Researcher: The target is the ATP-binding protein of a dipeptide/oligopeptide/nickel ABC transporter from Microbacterium, possibly just one domain of it. The site is a patch of helices and loops with both nonpolar and polar side chains, and the binder is a 91-residue minibinder.

Target: MPTPDGEIELVHDTSIRIGQGEVVGLAGESGSGKSMTASAVMGILPEGATASGRVLFEGRDLLNLSTRELNEVRGNRISIVFQDPTAALHPLLRIGTQITEHLIHHTGVSQKQAQARAIELLDLVRIRDPHQAITAYPHQFSGGMRQRAAIAIALACEPRLLIADEPTTALDVTVQAGILRLFDRLARETGVSMLFITHDLGVMSAIADRTYIFKDGTVVEHGPTNEILNTPSHEYTRALIASRAQSLAAQRTHRGGAR

Starting binder: MSARRRAELPNGDVLEVEPLDDPRRPDWVRLRWRRAGRPRPHEFHVPADIEENIDHLRQDDEAARAFADALTALLENAPDPRFRALVRPAR

Folding the sequences together gives this model.
Amino acid sequence: MPTPDGEIELVHDTSIRIGQGEVVGLAGESGSGKSMTASAVMGILPEGATASGRVLFEGRDLLNLSTRELNEVRGNRISIVFQDPTAALHPLLRIGTQITEHLIHHTGVSQKQAQARAIELLDLVRIRDPHQAITAYPHQFSGGMRQRAAIAIALACEPRLLIADEPTTALDVTVQAGILRLFDRLARETGVSMLFITHDLGVMSAIADRTYIFKDGTVVEHGPTNEILNTPSHEYTRALIASRAQSLAAQRTHRGGAR
Amino acid sequence: MSARRRAELPNGDVLEVEPLDDPRRPDWVRLRWRRAGRPRPHEFHVPADIEENIDHLRQDDEAARAFADALTALLENAPDPRFRALVRPAR
Repeated sequence: MPTPDGEIELVHDTSIRIGQGEVVGLAGESGSGKSMTASAVMGILPEGATASGRVLFEGRDLLNLSTRELNEVRGNRISIVFQDPTAALHPLLRIGTQITEHLIHHTGVSQKQAQARAIELLDLVRIRDPHQAITAYPHQFSGGMRQRAAIAIALACEPRLLIADEPTTALDVTVQAGILRLFDRLARETGVSMLFITHDLGVMSAIADRTYIFKDGTVVEHGPTNEILNTPSHEYTRALIASRAQSLAAQRTHRGGAR
Repeated sequence: MSARRRAELPNGDVLEVEPLDDPRRPDWVRLRWRRAGRPRPHEFHVPADIEENIDHLRQDDEAARAFADALTALLENAPDPRFRALVRPAR
């Protein structure tokens, strides 16, 4: 949860560039400003919060869009997947209805076209038996299935940029891997550009082409993800990597010795 | 659905469904959700086919809890602008 106090600048003079078809990662500890960057791009910052800097995509600064420009792109050209899929899915609507209403609203296709597309989207995100799944309510899905449905909604209008804000953090570890493989496959198969936000460097190493490291609302370093992880230049980044290495070593010791 | 219905869920919640009687939305109903132990119901206007799952919710405690959790999250996030941009636009 970002700071709720009065007016606070949560992102300070930061420039982020997202190339076409590129998966760009934002990493840092909770409260570093990375999720607020996603909220700023979507025009949904908490009351009293501000952001400065630039997020460059397709020759545009997404933080400097007018209200009308932002309304034209949200849900159509730029979509977001939030950490908690429960918030992204309307609990009183069937999954298929949510996808088809989204498609019709943004693209104007017929109900029949929207229905066919909804089935394709559920298959794309690997929900079993899409023809049956369109009739289900969110509570009939597992957490992993709900996240896949939320991703399907976010992809429905074939966005050029997908923002994934901590998309696996609310899921258990066994489900997390499947969702990460889904994002990786979607990037390769559809060519959608992604801004992938996480505090987990293991997730970052699995998905991102380039990574920006956030601390206290600013980017402290950025570059190709392998370079950031293997030869970090900033001590904060080195500390994040060292903490991950200690966690992996503890995990090996636990698995190998503690039965 | 032409009449008011009431269903008590295994978690103690009560659902009440009645026709919305809105000419612009003839296949919609008013759903009232009363949480166990709470005096104030919450009201939603939803497609009438929600009734097809009410009997399922009555018979499955895990489904009833998941349903209540999802409704709680919806209500808690309703004033948050981060979620307003993702909620279907007003009719």

Modeller: Every structure and outcome here comes from computational prediction, and no binding has been measured. Each variant is built on the working design, the best so far, and compared with it.

Researcher: What does L74→Q do, in the binder's second helix?

Modeller: The starting design has no reliable pose, so L74 has no contacts to describe. The variant ranks higher and becomes the working design. Q74 hydrogen-bonds to the backbone of target T86 and A87 and rests against H90 and P91. Its amide can pair with backbone groups as leucine cannot, which probably helps locate the helix.

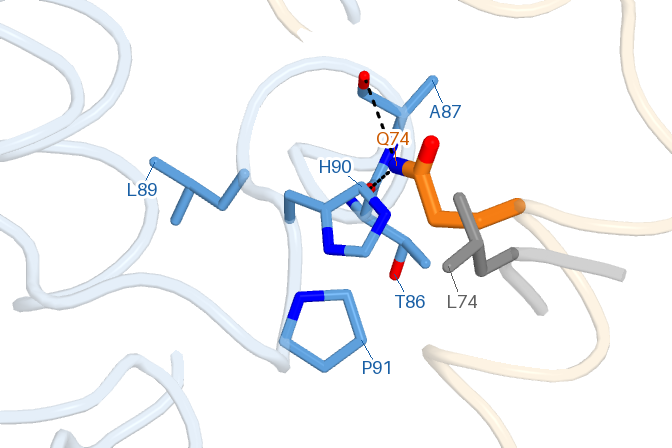
L74→Q near target T86, A87, H90 and P91, with the old side chain gray, the new one orange and target residues blue. Throughout, dashed lines are the polar contacts of just the one model drawn; the text goes by what most predictions agree on, which may be fewer bonds.

Researcher: How about I50→M in the first helix, with R82→H in a loop?

Modeller: I50 lies against target L92 and Y137, while R82 leans on and hydrogen-bonds to target H102. Predicted binding is greatly reduced, so both mutations are dropped. The binder no longer has a dependable pose. Methionine is more flexible than isoleucine and histidine has less reach than arginine, but either change could be responsible.

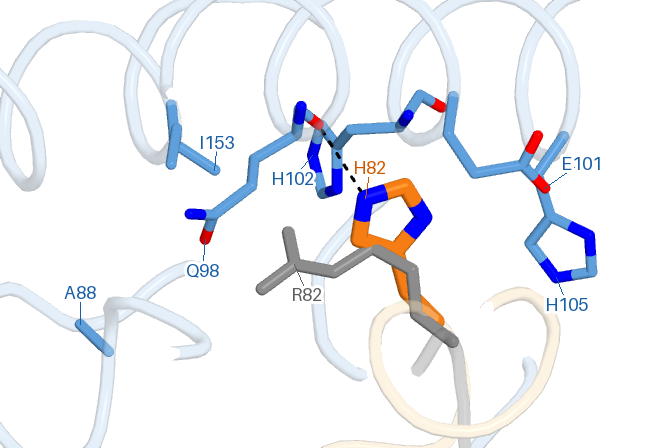
R82→H with target Q98, E101, H102 and H105.

Researcher: And N53→Y in the first helix, with F67→W in the second?

Modeller: N53 touches target Y137 and H139, hydrogen-bonding to the latter. F67 sits against target P91, L92 and H139. The pair is predicted to destabilize the complex and is discarded. Y53 keeps the asparagine's contacts, but W67 retains only L92. The pose shifts, and binder H56 and L57 leave target H139. The larger rings may not fit the earlier arrangement, though their effects cannot be separated.

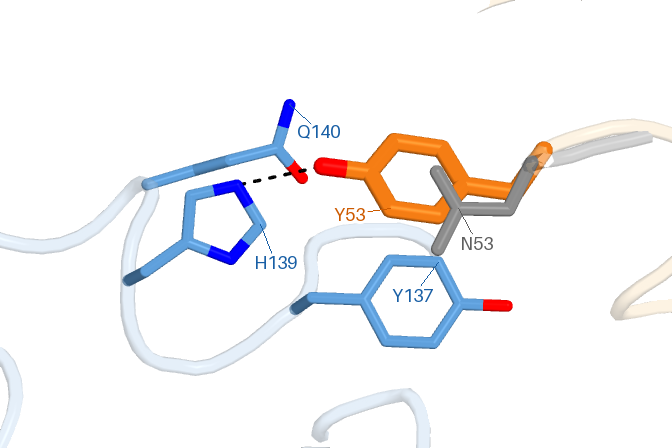
N53→Y near target Y137, H139 and Q140, with the old binder overlaid on the new pose.

Researcher: What happens with N77→R and A85→R, both in loop positions?

Modeller: Neither original residue touches the target consistently. Predicted binding is improved, and both mutations enter the working design. R77 lies against target A87, and R85 forms a salt bridge with target E101. Long side chains plausibly span gaps that the short ones could not, but neither earns the credit alone.

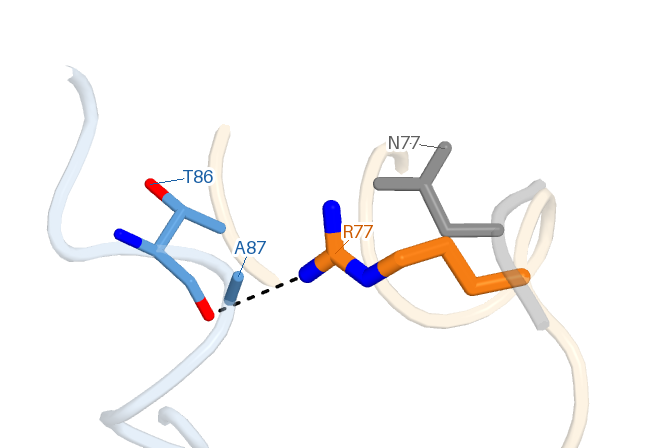
N77→R beside target T86 and A87.

Researcher: Back in the second helix, what about Q74→F?

Modeller: Q74 now hydrogen-bonds to the backbone of target T86 and contacts H90 and P91. The variant scores below the working design, so glutamine stays. F74 still meets H90 and P91 but cannot make the hydrogen bond, and other contacts rearrange. This suggests that nonpolar contact alone serves the position less well than a side chain that can also donate a hydrogen bond.

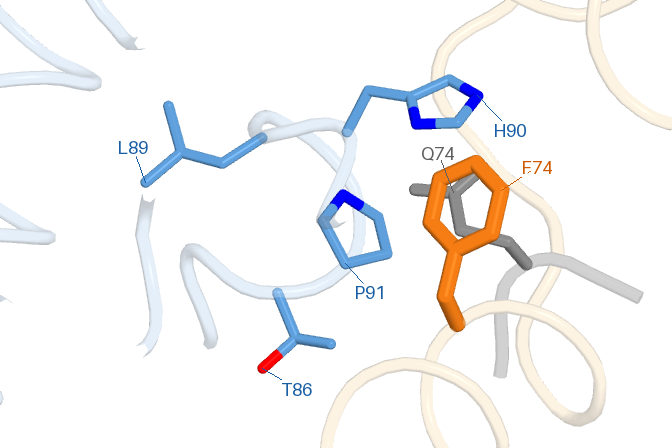
Q74→F among target T86, L89, H90 and P91.

Researcher: How does F67→L fare on its own?

Modeller: F67 currently covers target P91 and L92. Leucine ranks lower and is not kept. It touches P91 and H139 but lets go of L92, while binder Q74 loses target H90. Since the tryptophan variant kept L92 and lost P91, phenylalanine may have the shape to cover both.

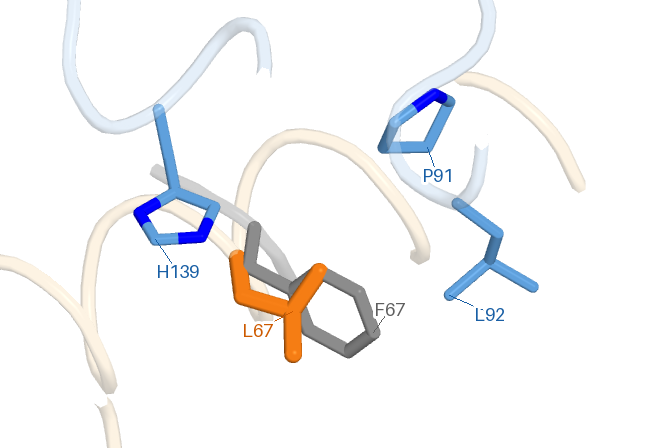
F67→L with target P91, L92 and H139.

Researcher: What of the loop mutations R77→K and L86→M?

Modeller: R77 rests on target A87, and binder L86 on target L93 and E101. Predicted binding is essentially unchanged, and the working design stands. K77 only grazes A87, whereas M86 keeps the leucine's partners and adds T97. Both swaps may be tolerated, or a small loss may offset a small gain.

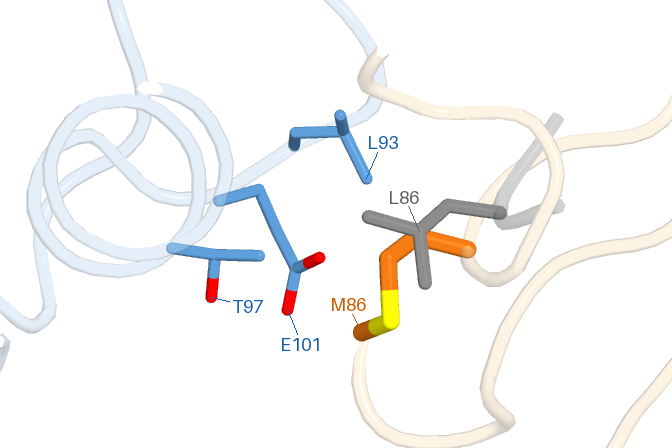
L86→M next to target L93, T97 and E101.

Researcher: And N53→S together with A63→L, in the second helix?

Modeller: N53 touches target Y137 and hydrogen-bonds to H139 and the backbone of P91. A63 sits against target H139. This variant scores far below the working design and is set aside. S53 keeps the Y137 and H139 contacts but loses the bond to P91. L63 meets Q140 instead of H139, and binder L57 and F67 lose target H139 and P91, respectively. Leucine may crowd a close approach, although the shorter serine could also contribute.

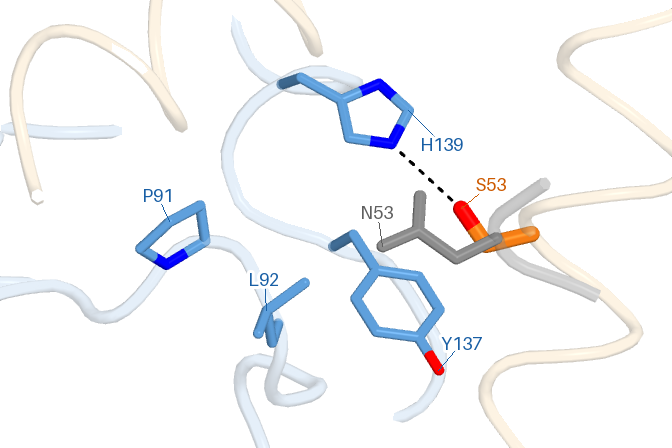
N53→S near target P91, L92, Y137 and H139.

Researcher: What does W28→L do, in the binder's third strand?

Modeller: W28 has no lasting contact with the target. The mutation is predicted to stabilize the complex and is carried forward. L28 has no lasting contact either, so its own interactions with the target do not explain the gain. Elsewhere, binder P47, I50 and F83 pick up target L93, Y137 and E101, respectively, while N53 loses its bond to the P91 backbone. The binder may settle differently without the bulky ring.

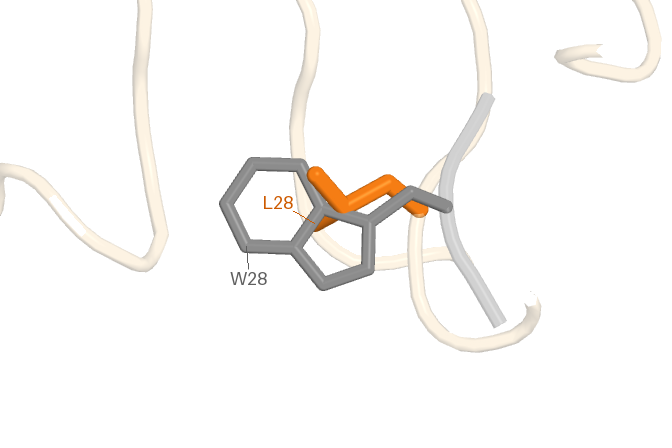
W28→L, with no target residue near enough to be drawn.

Researcher: What about L86→I in the binder's loop?

Modeller: Here the leucine touches target E101. The variant ranks about level with the working design, so leucine remains. I86 contacts both L93 and E101. Taken with the methionine variant, this suggests the position accepts several medium-sized nonpolar side chains.

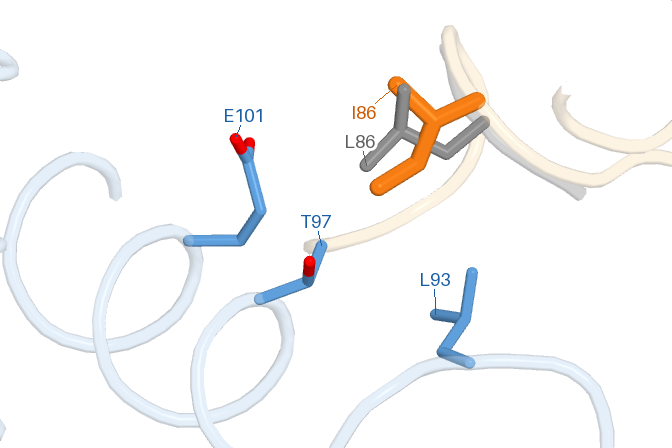
L86→I beside target L93, T97 and E101.

Researcher: And A66→W, in the second helix?

Modeller: A66 just brushes target R146. The variant scores above the working design and replaces it. W66 lies against target L89, P91, P138, H139 and R146, and hydrogen-bonds to T86. The indole appears to fill space that alanine left empty, offering a broad face for packing and an NH for the threonine.

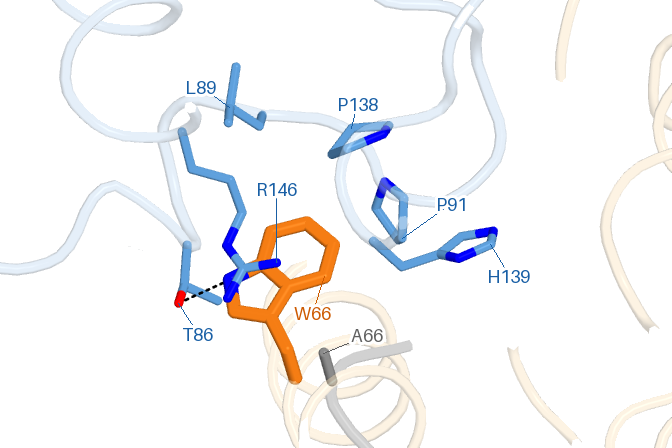
A66→W among target T86, L89, P91, P138, H139 and R146.

Researcher: One helical turn along, what does A70→L do?

Modeller: A70 sits against target P91. Leucine is predicted to destabilize the complex severely, so alanine is retained. L70 touches target T86 as well as P91, but binder W66 loses its hydrogen bond to T86. The extra bulk probably intrudes where the helix and its tryptophan need to lie close.

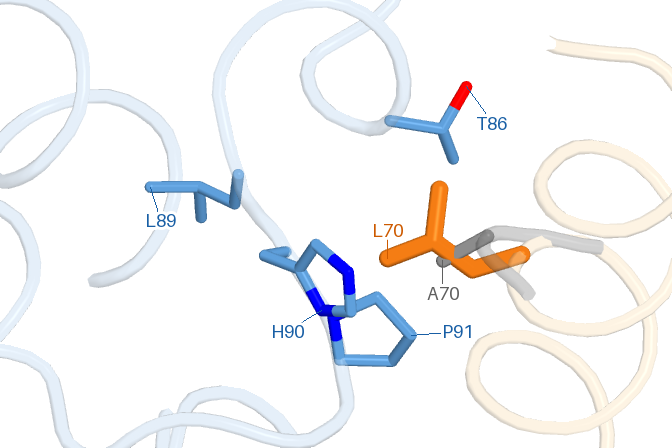
A70→L with target T86, L89, H90 and P91.

Researcher: How about F44→M in the fourth strand, with Q74→R?

Modeller: F44 contacts target L92. Q74 rests on target H90 and P91, with its earlier backbone bonds not evident at this stage. Predicted binding stays about the same, and neither mutation is adopted. M44 still meets L92. R74 keeps H90, gives up P91 and hydrogen-bonds to the backbone of target A87. Arginine, like glutamine, is a donor, which may explain why it seems tolerated, though the pairing could hide opposing effects.

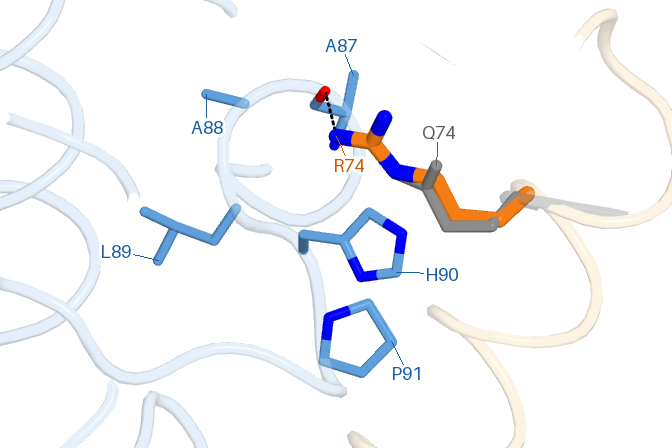
Q74→R near target A87, L89, H90 and P91.

Researcher: And W66→N?

Modeller: W66 hydrogen-bonds to target T86 and spreads across L89, P91, P138, H139 and R146. Predicted binding is reduced, and tryptophan stays. N66 merely skims R146, much as alanine did, and binder D49 and I50 lose their hydrogen bonds to target Y137. Asparagine can donate a hydrogen bond, but it apparently lacks the reach and surface this space needs.

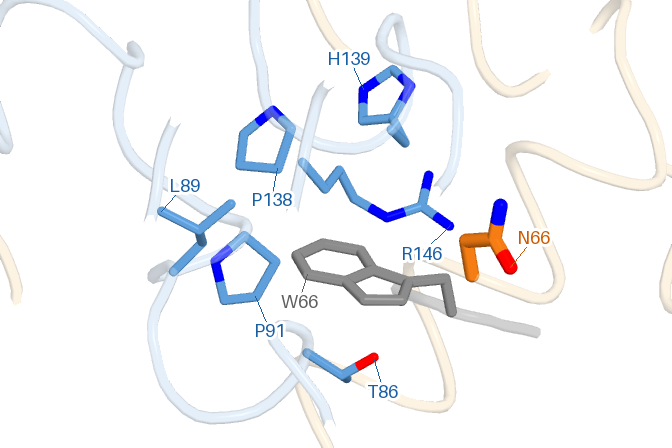
W66→N with target T86, L89, P91, P138, H139 and R146.

Researcher: Which design comes out best overall?

Modeller: The one carrying W28→L, A66→W, L74→Q, N77→R and A85→R. It ranks far higher than the start and has a confidently predicted interface, although the salt bridge from R85 is not among its contacts.

Final binder: MSARRRAELPNGDVLEVEPLDDPRRPDLVRLRWRRAGRPRPHEFHVPADIEENIDHLRQDDEAARWFADALTAQLERAPDPRFRRLVRPAR

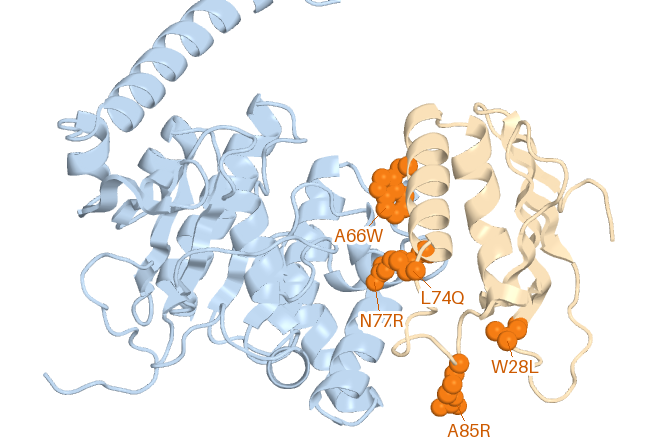
The whole final complex, with the target pale blue, the binder pale orange and side chains that differ from the start as orange spheres.

Researcher: So what does this target want from a binder?

Modeller: The predictions favor nonpolar cover over target P91, L92 and L93. Binder F67, A70 and L71 meet P91; L31, F44, V46, I50, F67 and L71 gather on L92; and P47, F83, L86 and V87 reach L93. They also favor tryptophan at binder position 66, phenylalanine at 67, alanine at 70 and a long hydrogen-bond donor at 74, while 86 accepts different aliphatic shapes.

Polar contacts surround that core in the model. Binder D49 and E52 pair with target R94, E62 with R146, H56 with H139, R77 with the A87 backbone and R82 with H102. Most of these are not examined by mutation, so their importance is uncertain.

The predictions disfavor extra bulk at binder position 70, small side chains at 66, leucine at 67 and phenylalanine at 74. They also argue for keeping I50, N53, A63 and R82, though that evidence comes only from paired mutations.